Editing a nanobody against a Bacillus XRE family regulator

The target, an XRE family transcriptional regulator from Bacillus (possibly one domain of it): MMVLDTEKVKALRTQLGFSQSYVAENVGYRNKSIYCNLELGNRQPSITKLVKIAKLLNVNTEEILKESV

The starting binder, a 123-residue nanobody: QVQLQESGGGLVQAGGSLRVSCAASGRTSSIDMMAWFRQAPGKEREFLAAMNQHGDALYGDSVRGRFTISRDYAKNSVDLQLDGLRPEDTAVYYCAAFRKRRSRGSLYYEAYWGQGTQVTVSS

The two are predicted to dock like this:
Amino acid sequence: MMVLDTEKVKALRTQLGFSQSYVAENVGYRNKSIYCNLELGNRQPSITKLVKIAKLLNVNTEEILKESV
Amino acid sequence: QVQLQESGGGLVQAGGSLRVSCAASGRTSSIDMMAWFRQAPGKEREFLAAMNQHGDALYGDSVRGRFTISRDYAKNSVDLQLDGLRPEDTAVYYCAAFRKRRSRGSLYYEAYWGQGTQVTVSS
């Protein structure tokens, strides 16, 4: 089962200088807290949001996914 | 190694325009994205605009419609046209370049920063 690699997403976002608010707004979340919970691992993105996050970070989706139990 | 040189800052009246330029030198063939940020005294660094190696542009929310990022192939530079300037746009404007690297299979961004160019907007 593939889940978001939250540690990798956070690292890439911060290296590019993007705030959580900017990412949330750019990919279409209603507010920052929804995206914040995604980075905390409390929420998984839909496939549509995953693609938008990967595009924003300029990486392929497989770079921000990992295996889960 | 990548070196970045900003230029084009200065003093301008409110409502005016400036063009800031960022020239990259050194190992530039592998730069994946170039970006502009700004920082005013006492404030956090703010993302303004970015352009990837394919020419796709991104804009920060506060500057959408007023600033335009473009590539100047003749000068090997990435430029930011600053239009409709206001006193609150006063800041040091920084260029950044980002290169994808892999260490032990893990992808990360290596970042390079210029020294900045001052933009001051008088009322």

All structures and binding effects here were computed, not measured. Numbering is sequential along each chain, with no antibody scheme applied.

The site combined helical target residues, including L12, Q15, L16, Y22 and L56, with loop residues G17, F18 and N58. The binder's CDR3 lay along target L12 to L16, and its R102 formed a salt bridge with target E63. Framework residues F37 and F47 rested on target G17 and F18/Y22, respectively. Each mutant was compared with the parent, the best design up to that point.

1. M33→I changed a CDR1 methionine that lay against target N58. My read of the prediction was a probable gain in affinity. I33 kept that contact, and binder N52 gained a hydrogen bond to N58. The stiffer, branched side chain may have steadied its surroundings. This mutant became the parent.

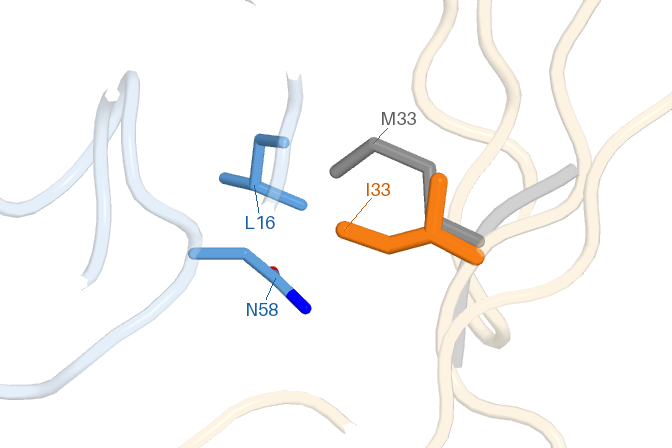
M33→I beside target L16 and N58, with the old side chain gray, the new one orange and target residues blue. Here and below, any dashes link polar atoms that lie close in one sampled model; the text follows the consensus of the predictions, so the two can differ.

2. Y109→Q replaced a CDR3 tyrosine that packed on target L12 and L16, hydrogen-bonded to the backbone of L57 and N58, and bonded to Q15 through its own backbone. Predicted binding went sharply downward. No reliable bound arrangement emerged. Glutamine can form hydrogen bonds, but probably could not replace a broad ring against two leucines.

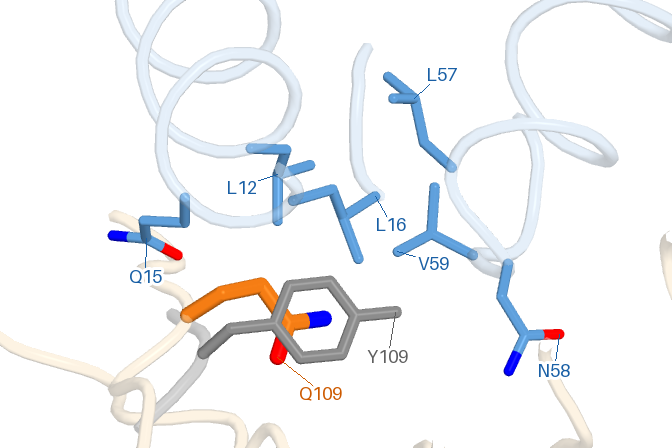
Y109→Q with target L12, Q15, L16, L57 and N58.

3. Y59→A, F98→Y and Y109→F came together. Binder Y59 had made a backbone hydrogen bond to target Y22, F98 had rested on L16, and Y109 had reached the backbone of L57 and N58. The set was predicted to be detrimental. Both new rings kept their packing, but F109, lacking a hydroxyl, lost the bonds to L57 and N58. A59 only grazed target Y22 and N26, and binder L58 left target L56. Any of these losses could have contributed.

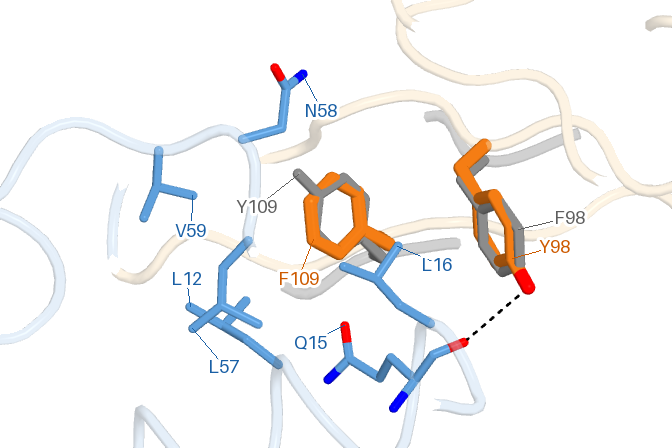
Y109→F and F98→Y with target L12, Q15, L16, L57 and N58.

4. N52→Y and L58→V in CDR2 accompanied S106→T in CDR3. N52 had hydrogen-bonded to target N58, L58 had touched F18 and L56, and S106 had bonded to K8. I read the computed result as a likely gain. Y52 packed on target L56 and N58 and bonded to the L56 backbone, plausibly outweighing the F18 and K8 contacts that V58 and T106 gave up. Binder I33 also reached target L16 and D61 met E25, while K100 lost its packing on N58. All three edits passed into the new parent.

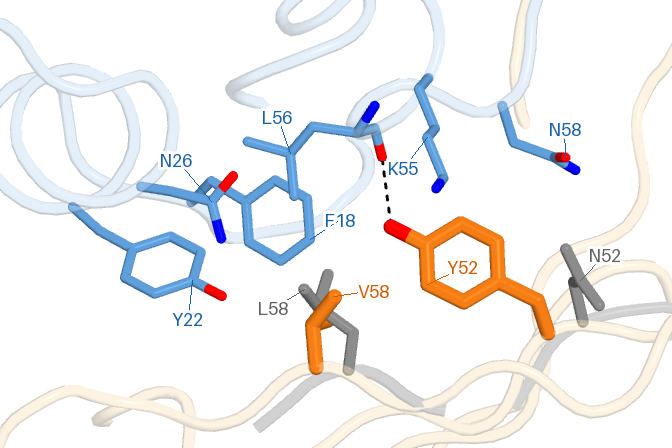
L58→V and N52→Y with target F18, K55, L56 and N58.

5. I33→T, V58→G, Y59→D and Y108→F altered residues that had, respectively, packed on target L16 and N58, packed on L56, bonded to Y22, and brushed L12 and Q15. The modelled direction was steeply downward, with no dependable placement on the target. Stripping hydrophobic surface from several positions was a plausible cause.

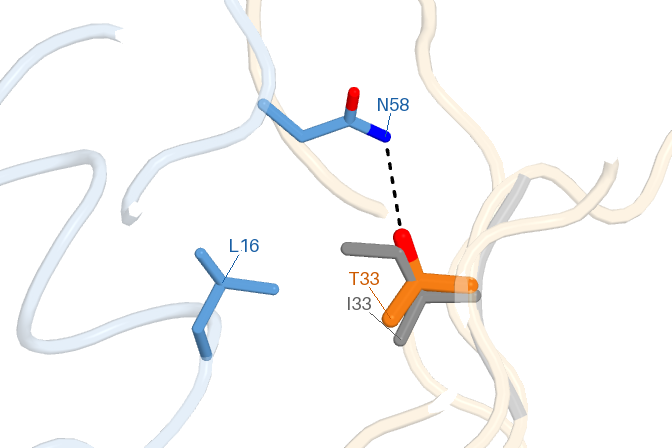
I33→T with target L16 and N58.

6. D32→E, D56→Q, K100→S and Y109→F were combined. The binder's aspartates had only skimmed target N58 and K55, whereas K100 and Y109 had bonded to the backbone of N58 and L57, respectively. These edits were predicted to be very harmful, and the complex was left uncertain. Serine's short reach and the missing tyrosine hydroxyl may have removed two anchors at once.

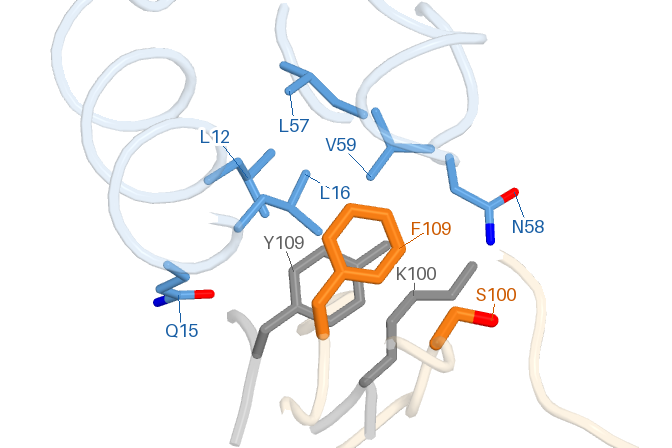
Y109→F and K100→S with target L12, Q15, L16, L57 and N58.

7. Y52→H, D56→N, Y59→G and F98→L changed the binder residues facing target L56/N58, K55, Y22 and L16, in that order. My read was a large predicted loss of affinity. The model could not place this mutant with confidence. Three large aromatic side chains had shrunk or vanished, so no single edit could be blamed.

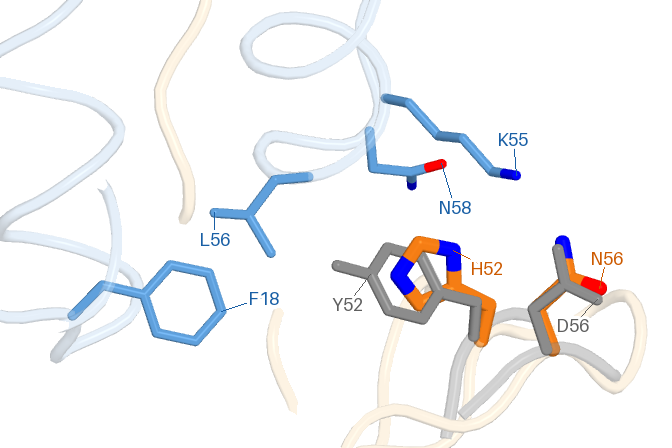
Y52→H and D56→N, laid onto the parent's pose, with target F18, K55, L56 and N58.

8. Y52→N restored the original residue, in place of the ring that lay on target L56 and N58 and bonded to the L56 backbone. Computed binding fell steeply. N52 scarcely reached N58, and binder D61 lost its packing on target E25. This lone reversal suggested that tyrosine's length and surface had been central to mutant 4.

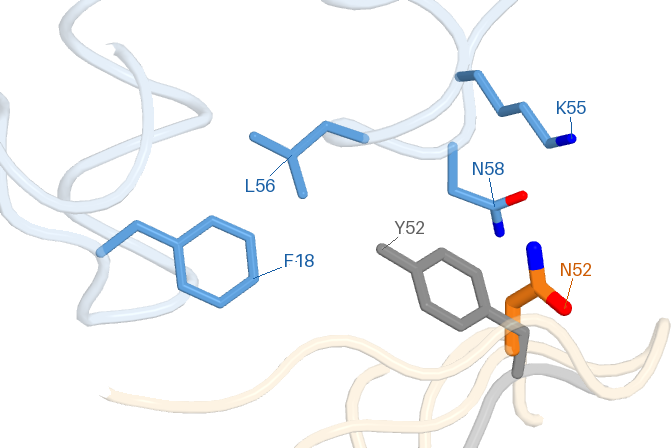
Y52→N with target F18, K55, L56 and N58.

9. D32→N, D56→A, F98→I and Y108→L changed one firm contact, binder F98 on target L16, and three glancing ones, with N58, K55 and L12/Q15. In this binder they were predicted to be strongly detrimental. No trustworthy complex resulted. Losing the F98 ring was a reasonable suspect, although it was not separated from the other edits.

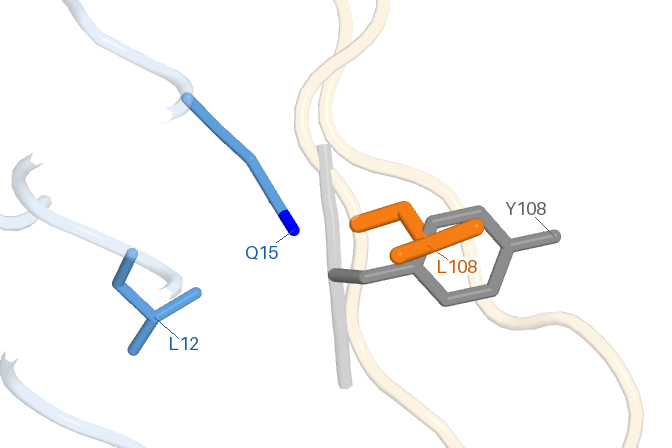
Y108→L with target L12 and Q15.

10. S103→R changed a CDR3 serine with no lasting target contact. I read the prediction as probably no real difference. Arginine found no steady partner either, so its charge apparently had little to act on. The parent was retained.

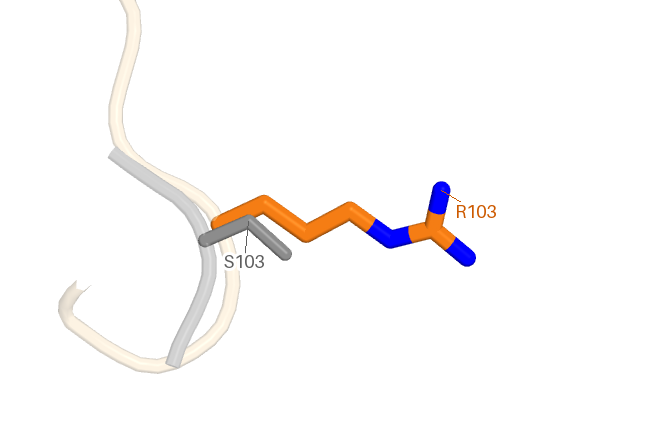
S103→R, with no target residue near enough to draw.

11. F98→M replaced the binder ring resting on target L16. The predicted direction was sharply downward. Methionine still touched L16, but binder I33 lost that residue and V58 lost target L56. The rigid ring probably supported neighboring packing in a way that a flexible chain could not, however hydrophobic.

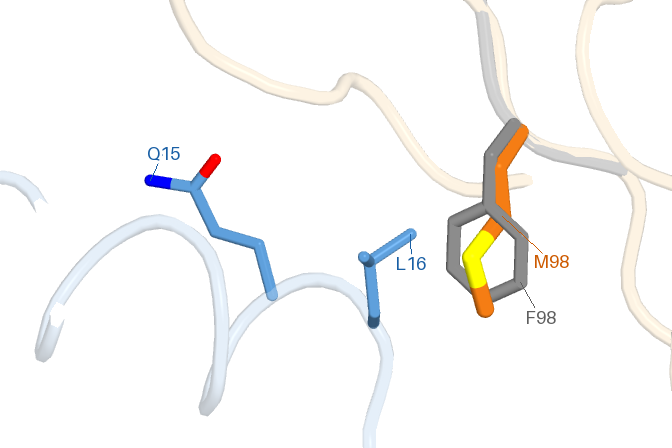
F98→M with target Q15 and L16.

12. A57→T, V58→F, R99→S and A111→S were applied together. Only V58 had a steady contact, with target L56. The combination was predicted to be beneficial. F58 spread across target N26, K55 and L56, while the other three stayed without stable partners. Binder D56 now formed a salt bridge with K55. The wider ring was the likeliest explanation, though it was never tested alone. This mutant became the parent, with all four edits.

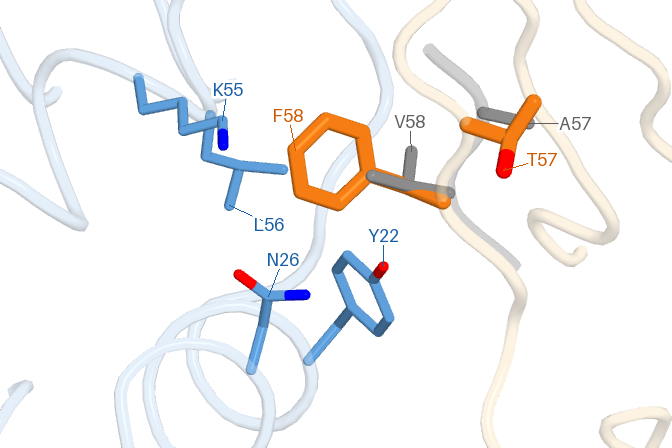
V58→F and A57→T with target Y22, N26, K55 and L56.

13. Y52→W, D56→G, L107→I and Y108→F altered the binder's hold on target L56 and N58, its salt bridge to K55, its packing on V59, and a light touch on L12 and Q15. My read was a large drop in expected affinity. W52 packed on target F18 and L56 and bonded to the K55 backbone instead of that of L56. G56 lost the salt bridge, I107 shifted to target E63, and F108 remained marginal. The new contacts apparently did not make up for the old ones.

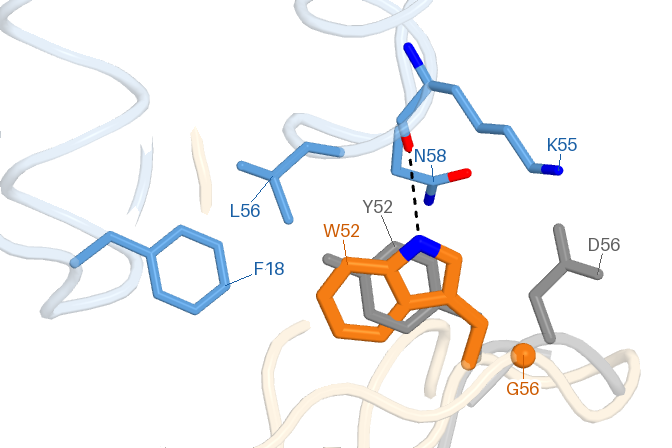
Y52→W and D56→G with target F18, K55, L56 and N58.

14. Y52→N again removed the ring on target L56 and N58, this time with binder F58 present. Modelled binding went downward. N52 hardly touched N58, and F58 lost target N26. Binder I33 and Q53 picked up contacts with N58, and D56 packed on K55, which may explain why the penalty was milder than in mutant 8.

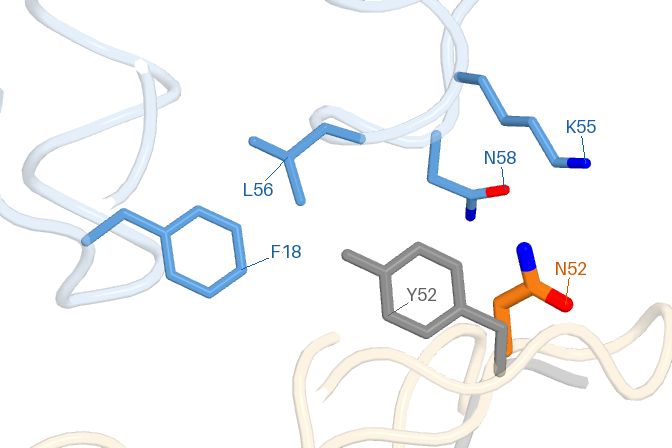
Y52→N with target F18, K55, L56 and N58.

15. Y52→N, Q53→E, F58→L and R104→G replaced both CDR2 rings on target L56, plus two residues without steady contacts. The edits were predicted to damage binding heavily. N52, E53 and Y109 all hydrogen-bonded to target N58, but binder L58 retained only L56, and D61 left target E25. The extra polar contacts seemingly could not replace the aromatic packing.

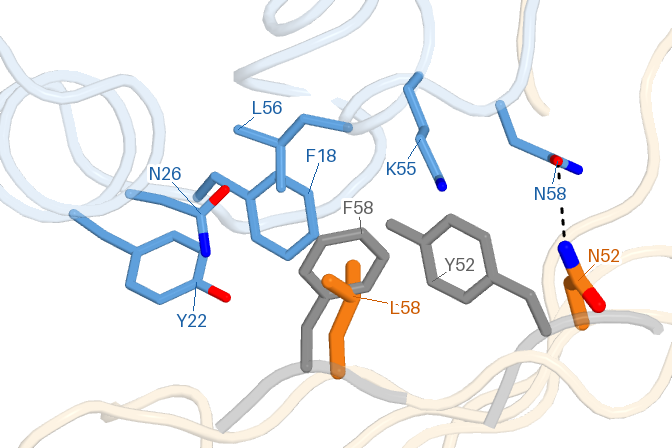
F58→L and Y52→N with target N26, K55, L56 and N58.

16. D56→I, F98→L and Y109→V replaced the binder's salt bridge partner for target K55 and both rings on L16. I read the calculation as a severe loss of affinity. It gave no convincing bound structure. Smaller aliphatic side chains probably covered the leucines poorly, and none could supply the lost polar bonds.

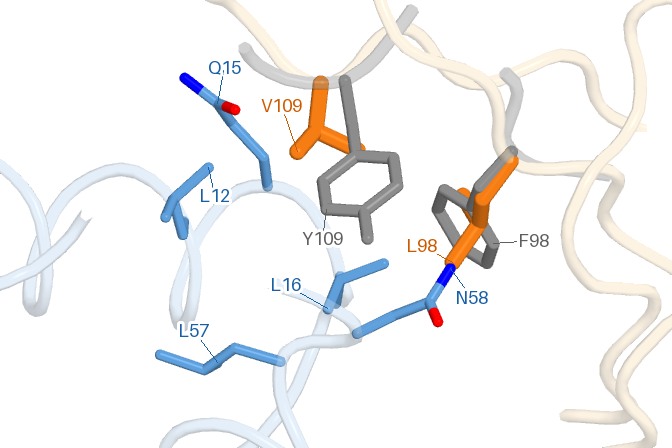
Y109→V and F98→L, laid onto the parent's pose, with target L12, Q15, L16, L57 and N58.

17. Y52→N, H54→Y, F58→L and S99→A changed the two rings around target L56 and two positions lacking stable partners. Predicted binding moved far downward. N52 bonded to target N58, binder L58 touched F18 and L56, and I33 and K100 packed on N58, but D61 left E25. Y54 found no steady contact, suggesting that a CDR2 ring helped only where it could reach the target.

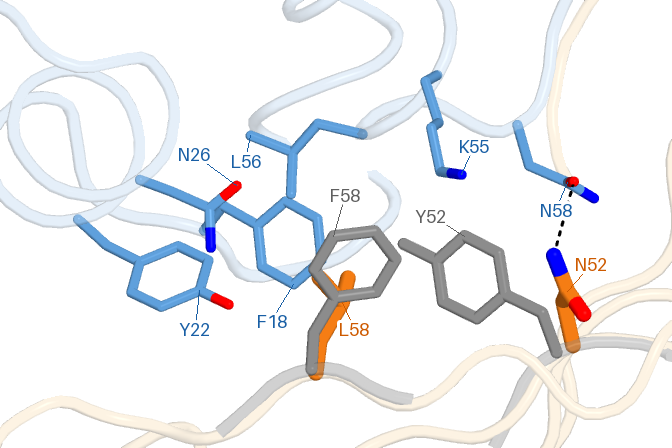
F58→L and Y52→N with target F18, N26, K55, L56 and N58.

The best design was mutant 12, predicted to bind far better than the start, with a confidently modelled interface. It carried M33→I, N52→Y, A57→T, L58→F, R99→S, S106→T and A111→S.

Its sequence: QVQLQESGGGLVQAGGSLRVSCAASGRTSSIDIMAWFRQAPGKEREFLAAMYQHGDTFYGDSVRGRFTISRDYAKNSVDLQLDGLRPEDTAVYYCAAFSKRRSRGTLYYESYWGQGTQVTVSS

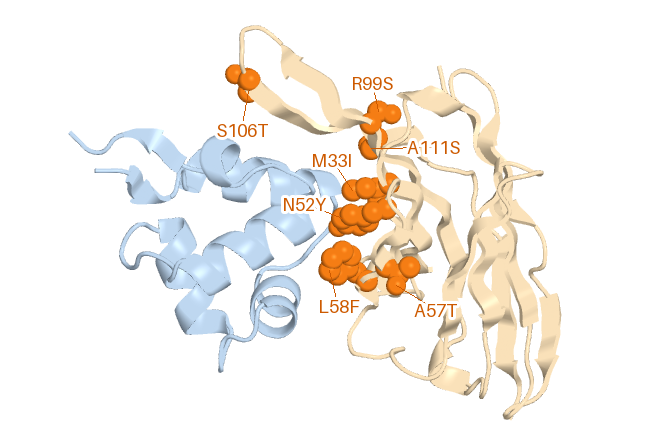
The final complex, with the target pale blue, the binder pale orange and side chains that differ from the start as orange spheres.

The predictions favored aromatic side chains on two leucine patches of this target. Around target L12 and L16, they favored binder F98 and Y109, supported by the branched I33. Around target L56, they favored Y52 and, less certainly, F58. Tyrosine suited positions 52 and 109, apparently because it both packed and hydrogen-bonded to the target backbone.

The favored design also kept the framework rings F37 and F47, Y59 by target Y22, K100 at the N58 backbone, and salt bridges from D56 to target K55 and from R102 to E63, although none was tested alone. The predictions argued against trading the central rings for smaller or more flexible side chains, even when new hydrogen bonds appeared, and showed no benefit from adding charge at position 103, away from the target.